A site built mostly from helices, with aromatic and aliphatic side chains lying among charged ones, poses a double problem: a binder must cover the nonpolar surface while giving partners to the polar groups it takes out of water. Here the site belongs to bacterial ribonuclease 3, and the binder is a nanobody. The structures and binding effects described may be plausible, but all are computed, not measured.

Target sequence: MGLDESEILLDQLLQEFGIKPLNIHIYRQAMTHSSFLNEQGLPSWEGNERLEFLGDAVIGLVVTEALYQHYPEKREGELSKIKSVLVSRATLAGCSREIGLSRPLKLGIGETKSGGKGRQSILAAIFESFVGALYLDLGFETARDYILRHLEPSMQRLGESDTAQDDKSRLQEMIQRRTGQIPRYRVIRSEGPDHEKWFEVEVSLRGVTLARGEGSSKKKRRTEFGPQCTSVPRPAG

Starting nanobody: QLQLVESGGGLVQAGGSMRLSCAASRNILFLTLGWHRQAPGKQRELVAKIYGLRTDYADSVKGRFTISRDNTKNTVYLQMNSLKVEDTAVYYCAASSYSTDKEYWGQGTQVTVSS

A model of the two together, with the target as the first chain:
């Protein structure tokens, strides 16, 4: 990719998110991979690795605080496990894909030919380096808002999993206390695309239906139980 | 899509107390939740908002109203104490997130404070 093309694409990306840089160079640096520098004979400190290092710390802080704020009853070990998923290479690479953050990325020709713009490690690294650039250029609050904007869907999905699991466990415990038996769970309906499938689950005991619940395709099929319809009403506008 | 349903409104004497509830159709974690109110002929105004443990209140209700949440029930509350006639309004639950520009609104619950 030519230098002018990368800079145009970076300007477009910044405008898409309403980012008004004070120092555009730091964002160009965040989008410069070491493979590009190596092929150009340029120094390593002109690349994104130090920005990635800084960005990792900023992301960790923001995610840790969000978990602290929203899970006051969870122990630190539980929070640490949730954090490790949220800041995982897979999660951050997914954010970069959704953003299109690799569009302005400068890679060496060899790295590009091997599929570097799609590589998980590179995609995760540029999410971190871009956050590092935001932090240095526009400050912590801007970086935090950007991180939360793109990680909130992942946080919500993990929160839904925890809630649904608690509901299932609570129902099963109640039935066992009252009857001395373990209820049976069956999927009775599924709808939607594979990555966002919606399921309706039936809870029964000795062949008698006790309740029906619902859950998503990224959740266990036994996630919500109680007397419910097969559909979720639209929010009032 | 997120549905919000308010409850707990009604008639109360001045100086009295009342608690409003807002049940969400899904997980409220990581959302900003709030209460707004609209008196007849007036513009809708923010009363209180909550994000995690952080709360913010309109000056007119500070010290009298308390917003809180129960994540296990996907519910947000507004405890209203020392009610005044001027607190009479329709109270709306609202939600928003960092990841979208959408605001979600309940249909409202009437609070009437009689002298």

Residues are numbered sequentially along each chain, not by an antibody scheme. Each trial modifies the template, meaning the best design so far.

Trial 1 makes G52P in CDR2, where the binder's Gly52 only grazes target Gln69 and His70. The variant ranks far worse than the starting template. It has no reliable placement on the target, perhaps because proline restricts the backbone and adds bulk where the loop needs to lie close.

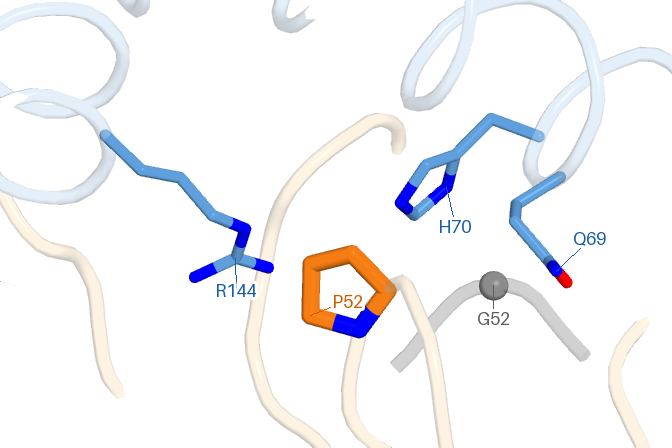
G52P near target Gln69, His70 and Arg144, with the old residue in gray, the new one in orange and target residues in blue. Throughout, dashed lines are the polar contacts of just the one model drawn; only those that persist from model to model count as bonds in the text.

Trial 2, D101R, replaces a CDR3 aspartate that has no consistent contact with the target. The replacement is expected to help and enters the template. Arg101 lies against target Arg149 despite their shared positive charge, and the binder shifts. Its Asn27 gains a backbone hydrogen bond to target Gln156, its Leu29 reaches target Gly159, and its Arg54 loses a salt bridge to target Glu65. The added contacts may outweigh the electrostatic cost.

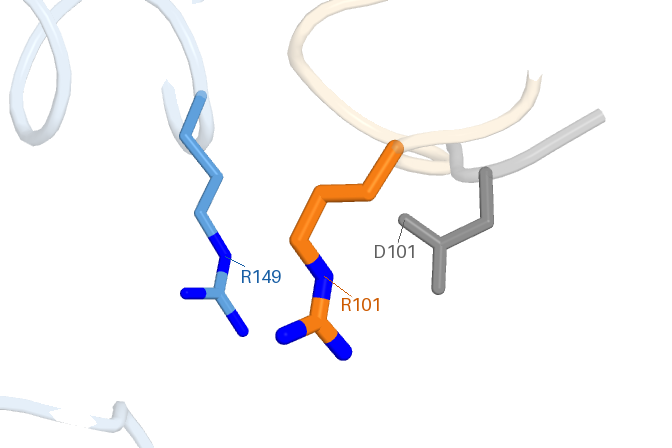
D101R beside target Arg149.

Trial 3 is Y51W, at a CDR2 tyrosine resting on target Gln69 and His70. The modelled interface improves, and the tryptophan is carried forward. Trp51 keeps both contacts, extends to target Ala66 and Leu148, and hydrogen-bonds to His70. Binder Arg54 regains its salt bridge, though it also comes near target Arg144. The larger indole probably covers more nonpolar surface while still offering a polar NH.

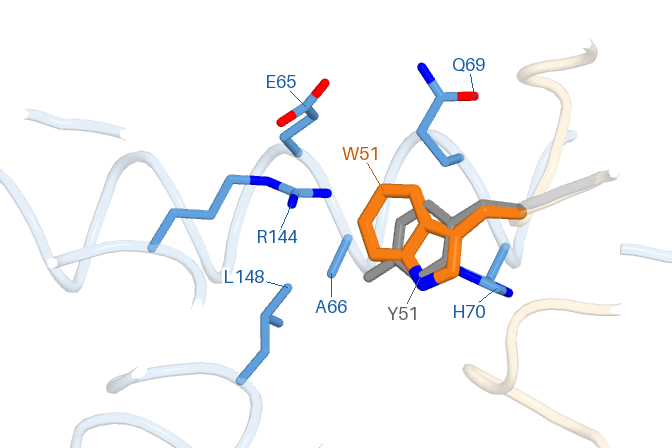
Y51W with target Ala66, Gln69, His70 and Leu148, the old binder overlaid on the new pose.

In trial 4, Y98K replaces a CDR3 tyrosine that lies against target Asp145, Leu148 and Arg149 and hydrogen-bonds to Arg144 and, through its backbone, to Glu152. This variant is predicted to bind much more weakly. No dependable complex emerges. Lysine lacks the broad ring and would bring positive charge near two target arginines, and either could be costly.

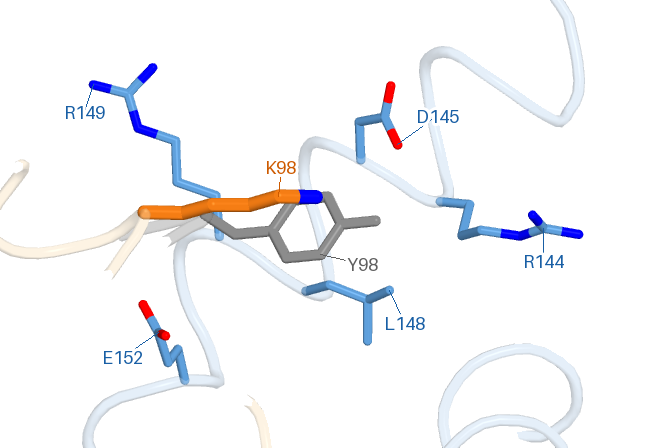
Y98K among target Arg144, Asp145, Leu148, Arg149 and Glu152.

Trial 5 moves to CDR1 with F30Y. The binder's Phe30 nestles among target Ala66, Leu67, His70, Tyr71, Met155 and Gln156, its backbone hydrogen-bonded to His70. Adding the hydroxyl is computed to be highly unfavorable, and the binder's position becomes uncertain. This largely nonpolar pocket probably has neither room nor a partner for the extra group.

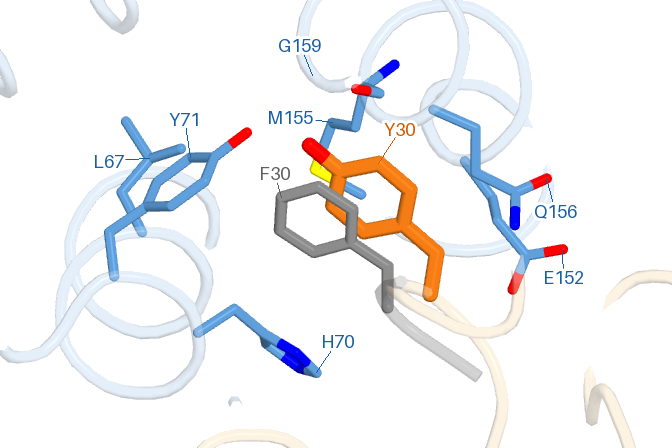
F30Y overlaid on the template's pose, with target Leu67, His70, Tyr71 and Met155.

Trial 6 makes S99G in CDR3. The serine touches target Glu152 and Pro153, and hydrogen-bonds to the glutamate through both backbone and side chain. Glycine is expected to hurt greatly. The variant finds no convincing fit, plausibly because removing the side chain both sacrifices packing and loosens the loop.

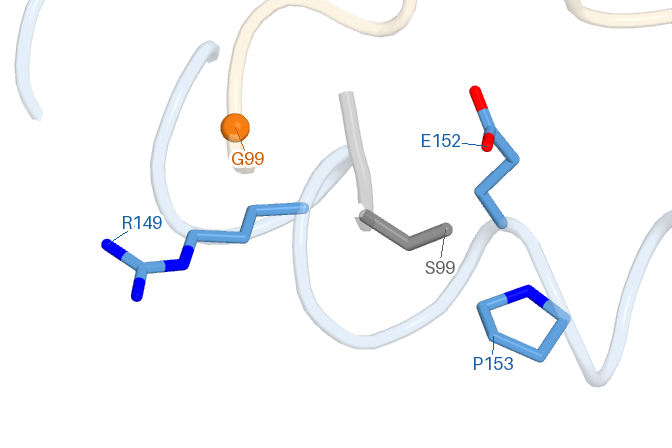
S99G superimposed on the template's pose beside target Arg149, Glu152 and Pro153.

Trial 7, G52Q, returns to the CDR2 glycine, whose backbone now hydrogen-bonds to target His70. The modelled interface deteriorates sharply. Gln52 makes a hydrogen bond to His70 and touches target Leu148, but with the binder in a different pose. The likely reading is that the template's arrangement cannot accommodate the side chain, so these contacts come at the expense of a better overall fit.

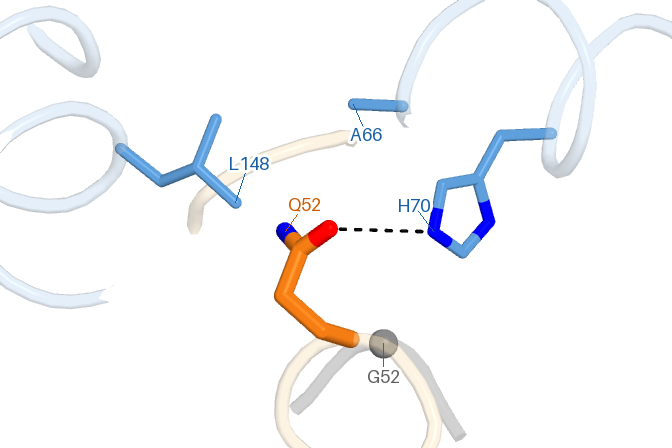
G52Q with target Ala66, His70 and Leu148, the old binder laid over the new pose.

Trial 8 combines L31I+G52V. In the binder, Leu31 of CDR1 just brushes target His70, Glu152 and Gln156, while Gly52 has its backbone bond to His70. The pair ranks far worse and yields no trustworthy pose. The two effects cannot be separated, although the proline and glutamine results make loss of the glycine a reasonable suspect.

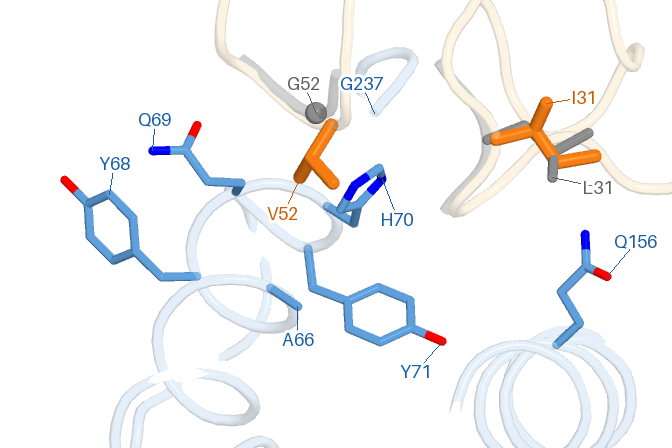
L31I+G52V overlaid on the template's pose, with target Gln69, His70, Tyr71 and Gln156.

Trial 9 is F30P, at the phenylalanine that sits between target Leu67, Tyr71 and Met155 and bonds through its backbone to His70. Much weaker binding is predicted, with no well-defined complex. Proline would leave much of the pocket empty and has no backbone NH to donate. Together with F30Y, this suggests a pocket closely matched to phenylalanine.

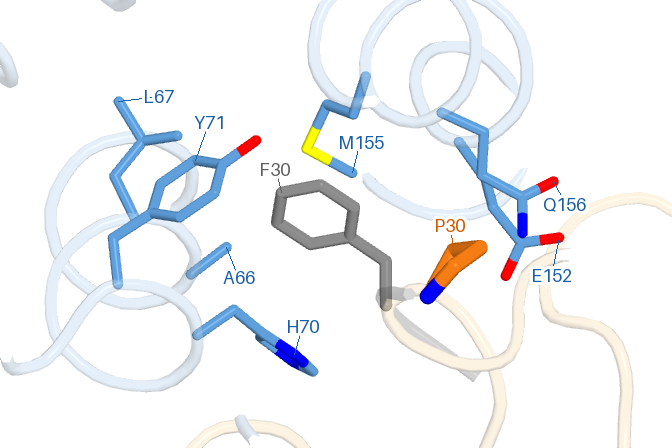
F30P placed on the template's pose among target Ala66, Leu67, His70, Tyr71 and Met155.

Trial 10 makes I50L+L53Q in CDR2. Binder Ile50 has no lasting target contact, while Leu53 touches target Gln69 and Pro72 and makes backbone hydrogen bonds to Gln69. The combination ranks better and becomes the template. Leu50 also lacks steady contact, Gln53 repeats the leucine's interactions, and binder Leu29 leaves target Gly159. These contacts do not explain the gain, and neither replacement can be credited alone.

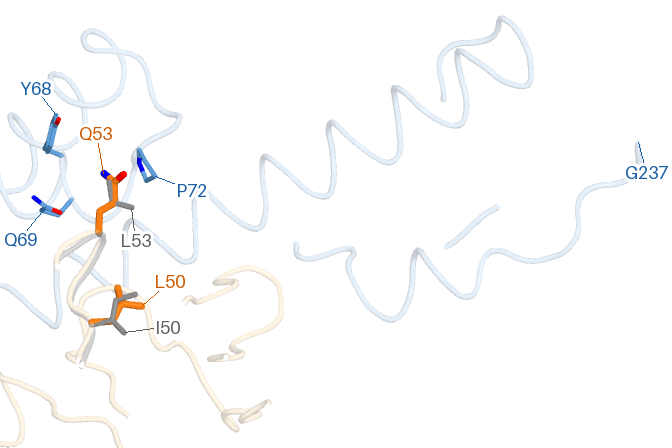
I50L+L53Q near target Tyr68, Gln69 and Pro72.

Trial 11, W51Y, puts tyrosine back where the tryptophan covers target Ala66, Gln69, His70 and Leu148 and hydrogen-bonds to His70. The reversal is computed to be strongly unfavorable. The binder can no longer be placed with confidence, which supports the value of the larger ring, though it is unclear why earlier templates could dock with tyrosine here.

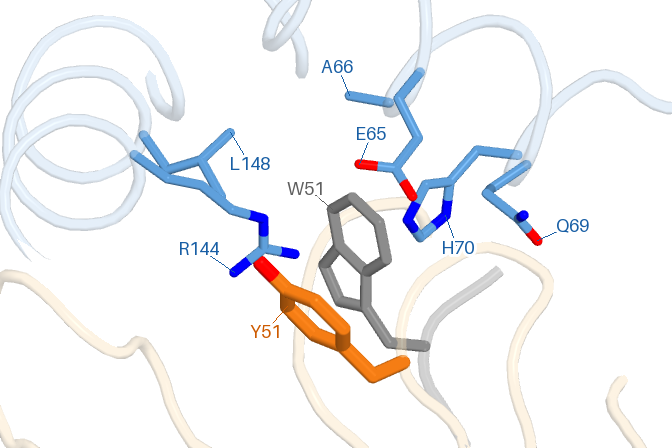
W51Y overlaid on the template's pose, with target Ala66, Gln69, His70 and Leu148.

Trial 12 brings Y98T+S99D to CDR3. Binder Tyr98 rests on target Asp145 and Leu148 and hydrogen-bonds to Arg144 and Glu152, while its neighbor Ser99 engages target Glu152 and Pro153. Together the replacements are expected to hurt badly. The binder adopts another pose, with Thr98 against target Glu152 and Asp99 touching target Leu148, Glu152 and Met155, its backbone bonded to His70. Losing the ring and placing an acid beside a glutamate may both contribute.

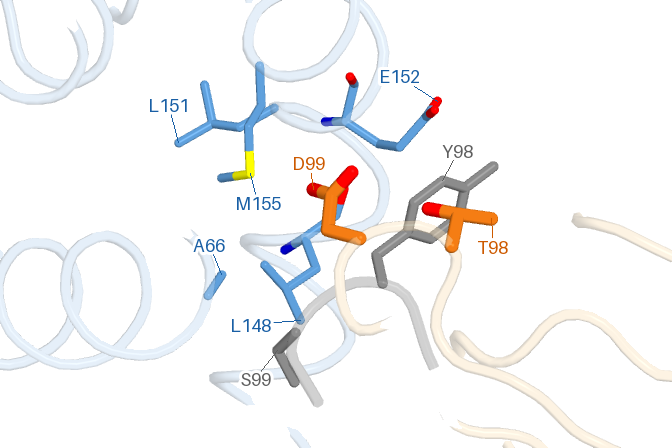
Y98T+S99D with target Leu148, Glu152 and Met155, the old binder superimposed on the new pose.

Trial 13 makes S96Y+S99N in the same loop. Binder Ser96 has no regular target partner, whereas Ser99 hydrogen-bonds to target Glu152 and touches Pro153. This variant is predicted to bind more tightly and takes over as the template. Tyr96 makes no steady contact either. Asn99 keeps the serine's packing but trades its hydrogen bonds for one to the backbone of target Arg149. The pose shifts, and binder Asn27 settles against target Gln156 and Glu160, hydrogen-bonding to the latter. The benefit may come from this repositioning, to which either replacement could contribute.

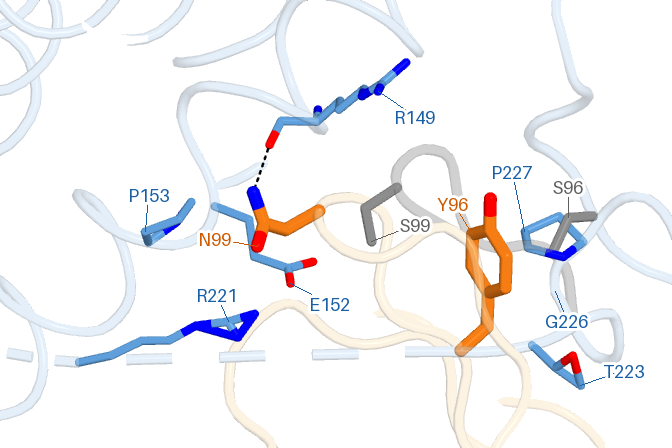
S96Y+S99N near target Arg149, Glu152 and Pro153.

Trial 14, R54D, reverses a charge in CDR2. The arginine forms a salt bridge with target Glu65, sits near Arg144, and meets Gln69 through packing and a backbone hydrogen bond. The ranking is essentially unchanged, so the template keeps Arg54. Asp54 retains only the backbone bond, but a shift brings binder Lys49 against target Phe225 and binder Trp51 against target Leu148. With both an acid and a base nearby, either charge may be a compromise.

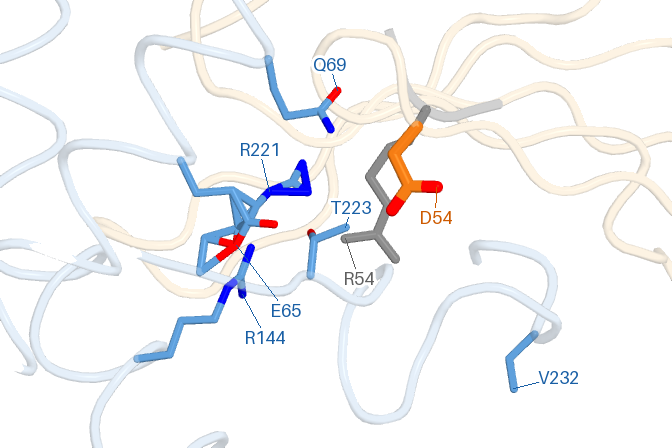
R54D with target Glu65, Gln69 and Arg144.

The best design overall is that of trial 13, which carries I50L+Y51W+L53Q+S96Y+S99N+D101R. It ranks far better than the start, and its interface is predicted with confidence.

Final nanobody: QLQLVESGGGLVQAGGSMRLSCAASRNILFLTLGWHRQAPGKQRELVAKLWGQRTDYADSVKGRFTISRDNTKNTVYLQMNSLKVEDTAVYYCAAYSYNTRKEYWGQGTQVTVSS

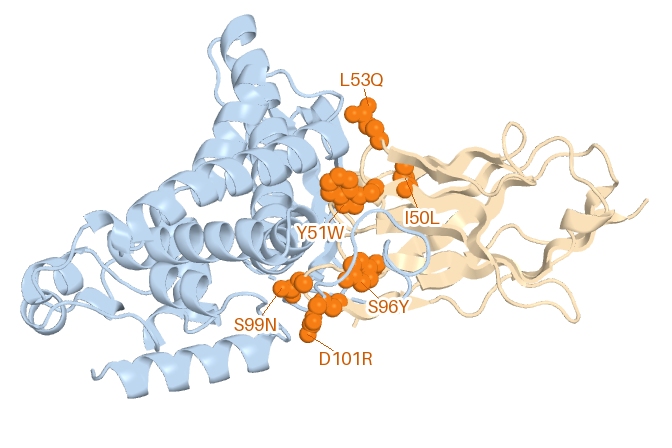
The final complex, with the target in pale blue, the binder in pale orange and side chains that differ from the start as orange spheres.

Against this target, the predictions favor an interface carried by aromatic binder residues: Phe30 in the pocket lined by target Leu67, His70, Tyr71 and Met155, Trp51 across target Ala66, Gln69 and His70, and Tyr98 on target Leu148. They also favor glycine at binder position 52, with the CDR2 backbone hydrogen-bonding to target Gln69 and His70, and a small, neutral, polar side chain at position 99, beside target Glu152. Arginine is preferred to aspartate at binder position 101, while position 54 tolerates either. The binder's Leu50, Gln53, Tyr96 and Asn99 are supported only in the pairs tested. The changes to avoid in the binder, by these predictions, are a hydroxyl or proline at 30, a smaller ring at 51, added bulk at 52, loss of the ring at 98, and glycine or, less certainly, an acid at 99.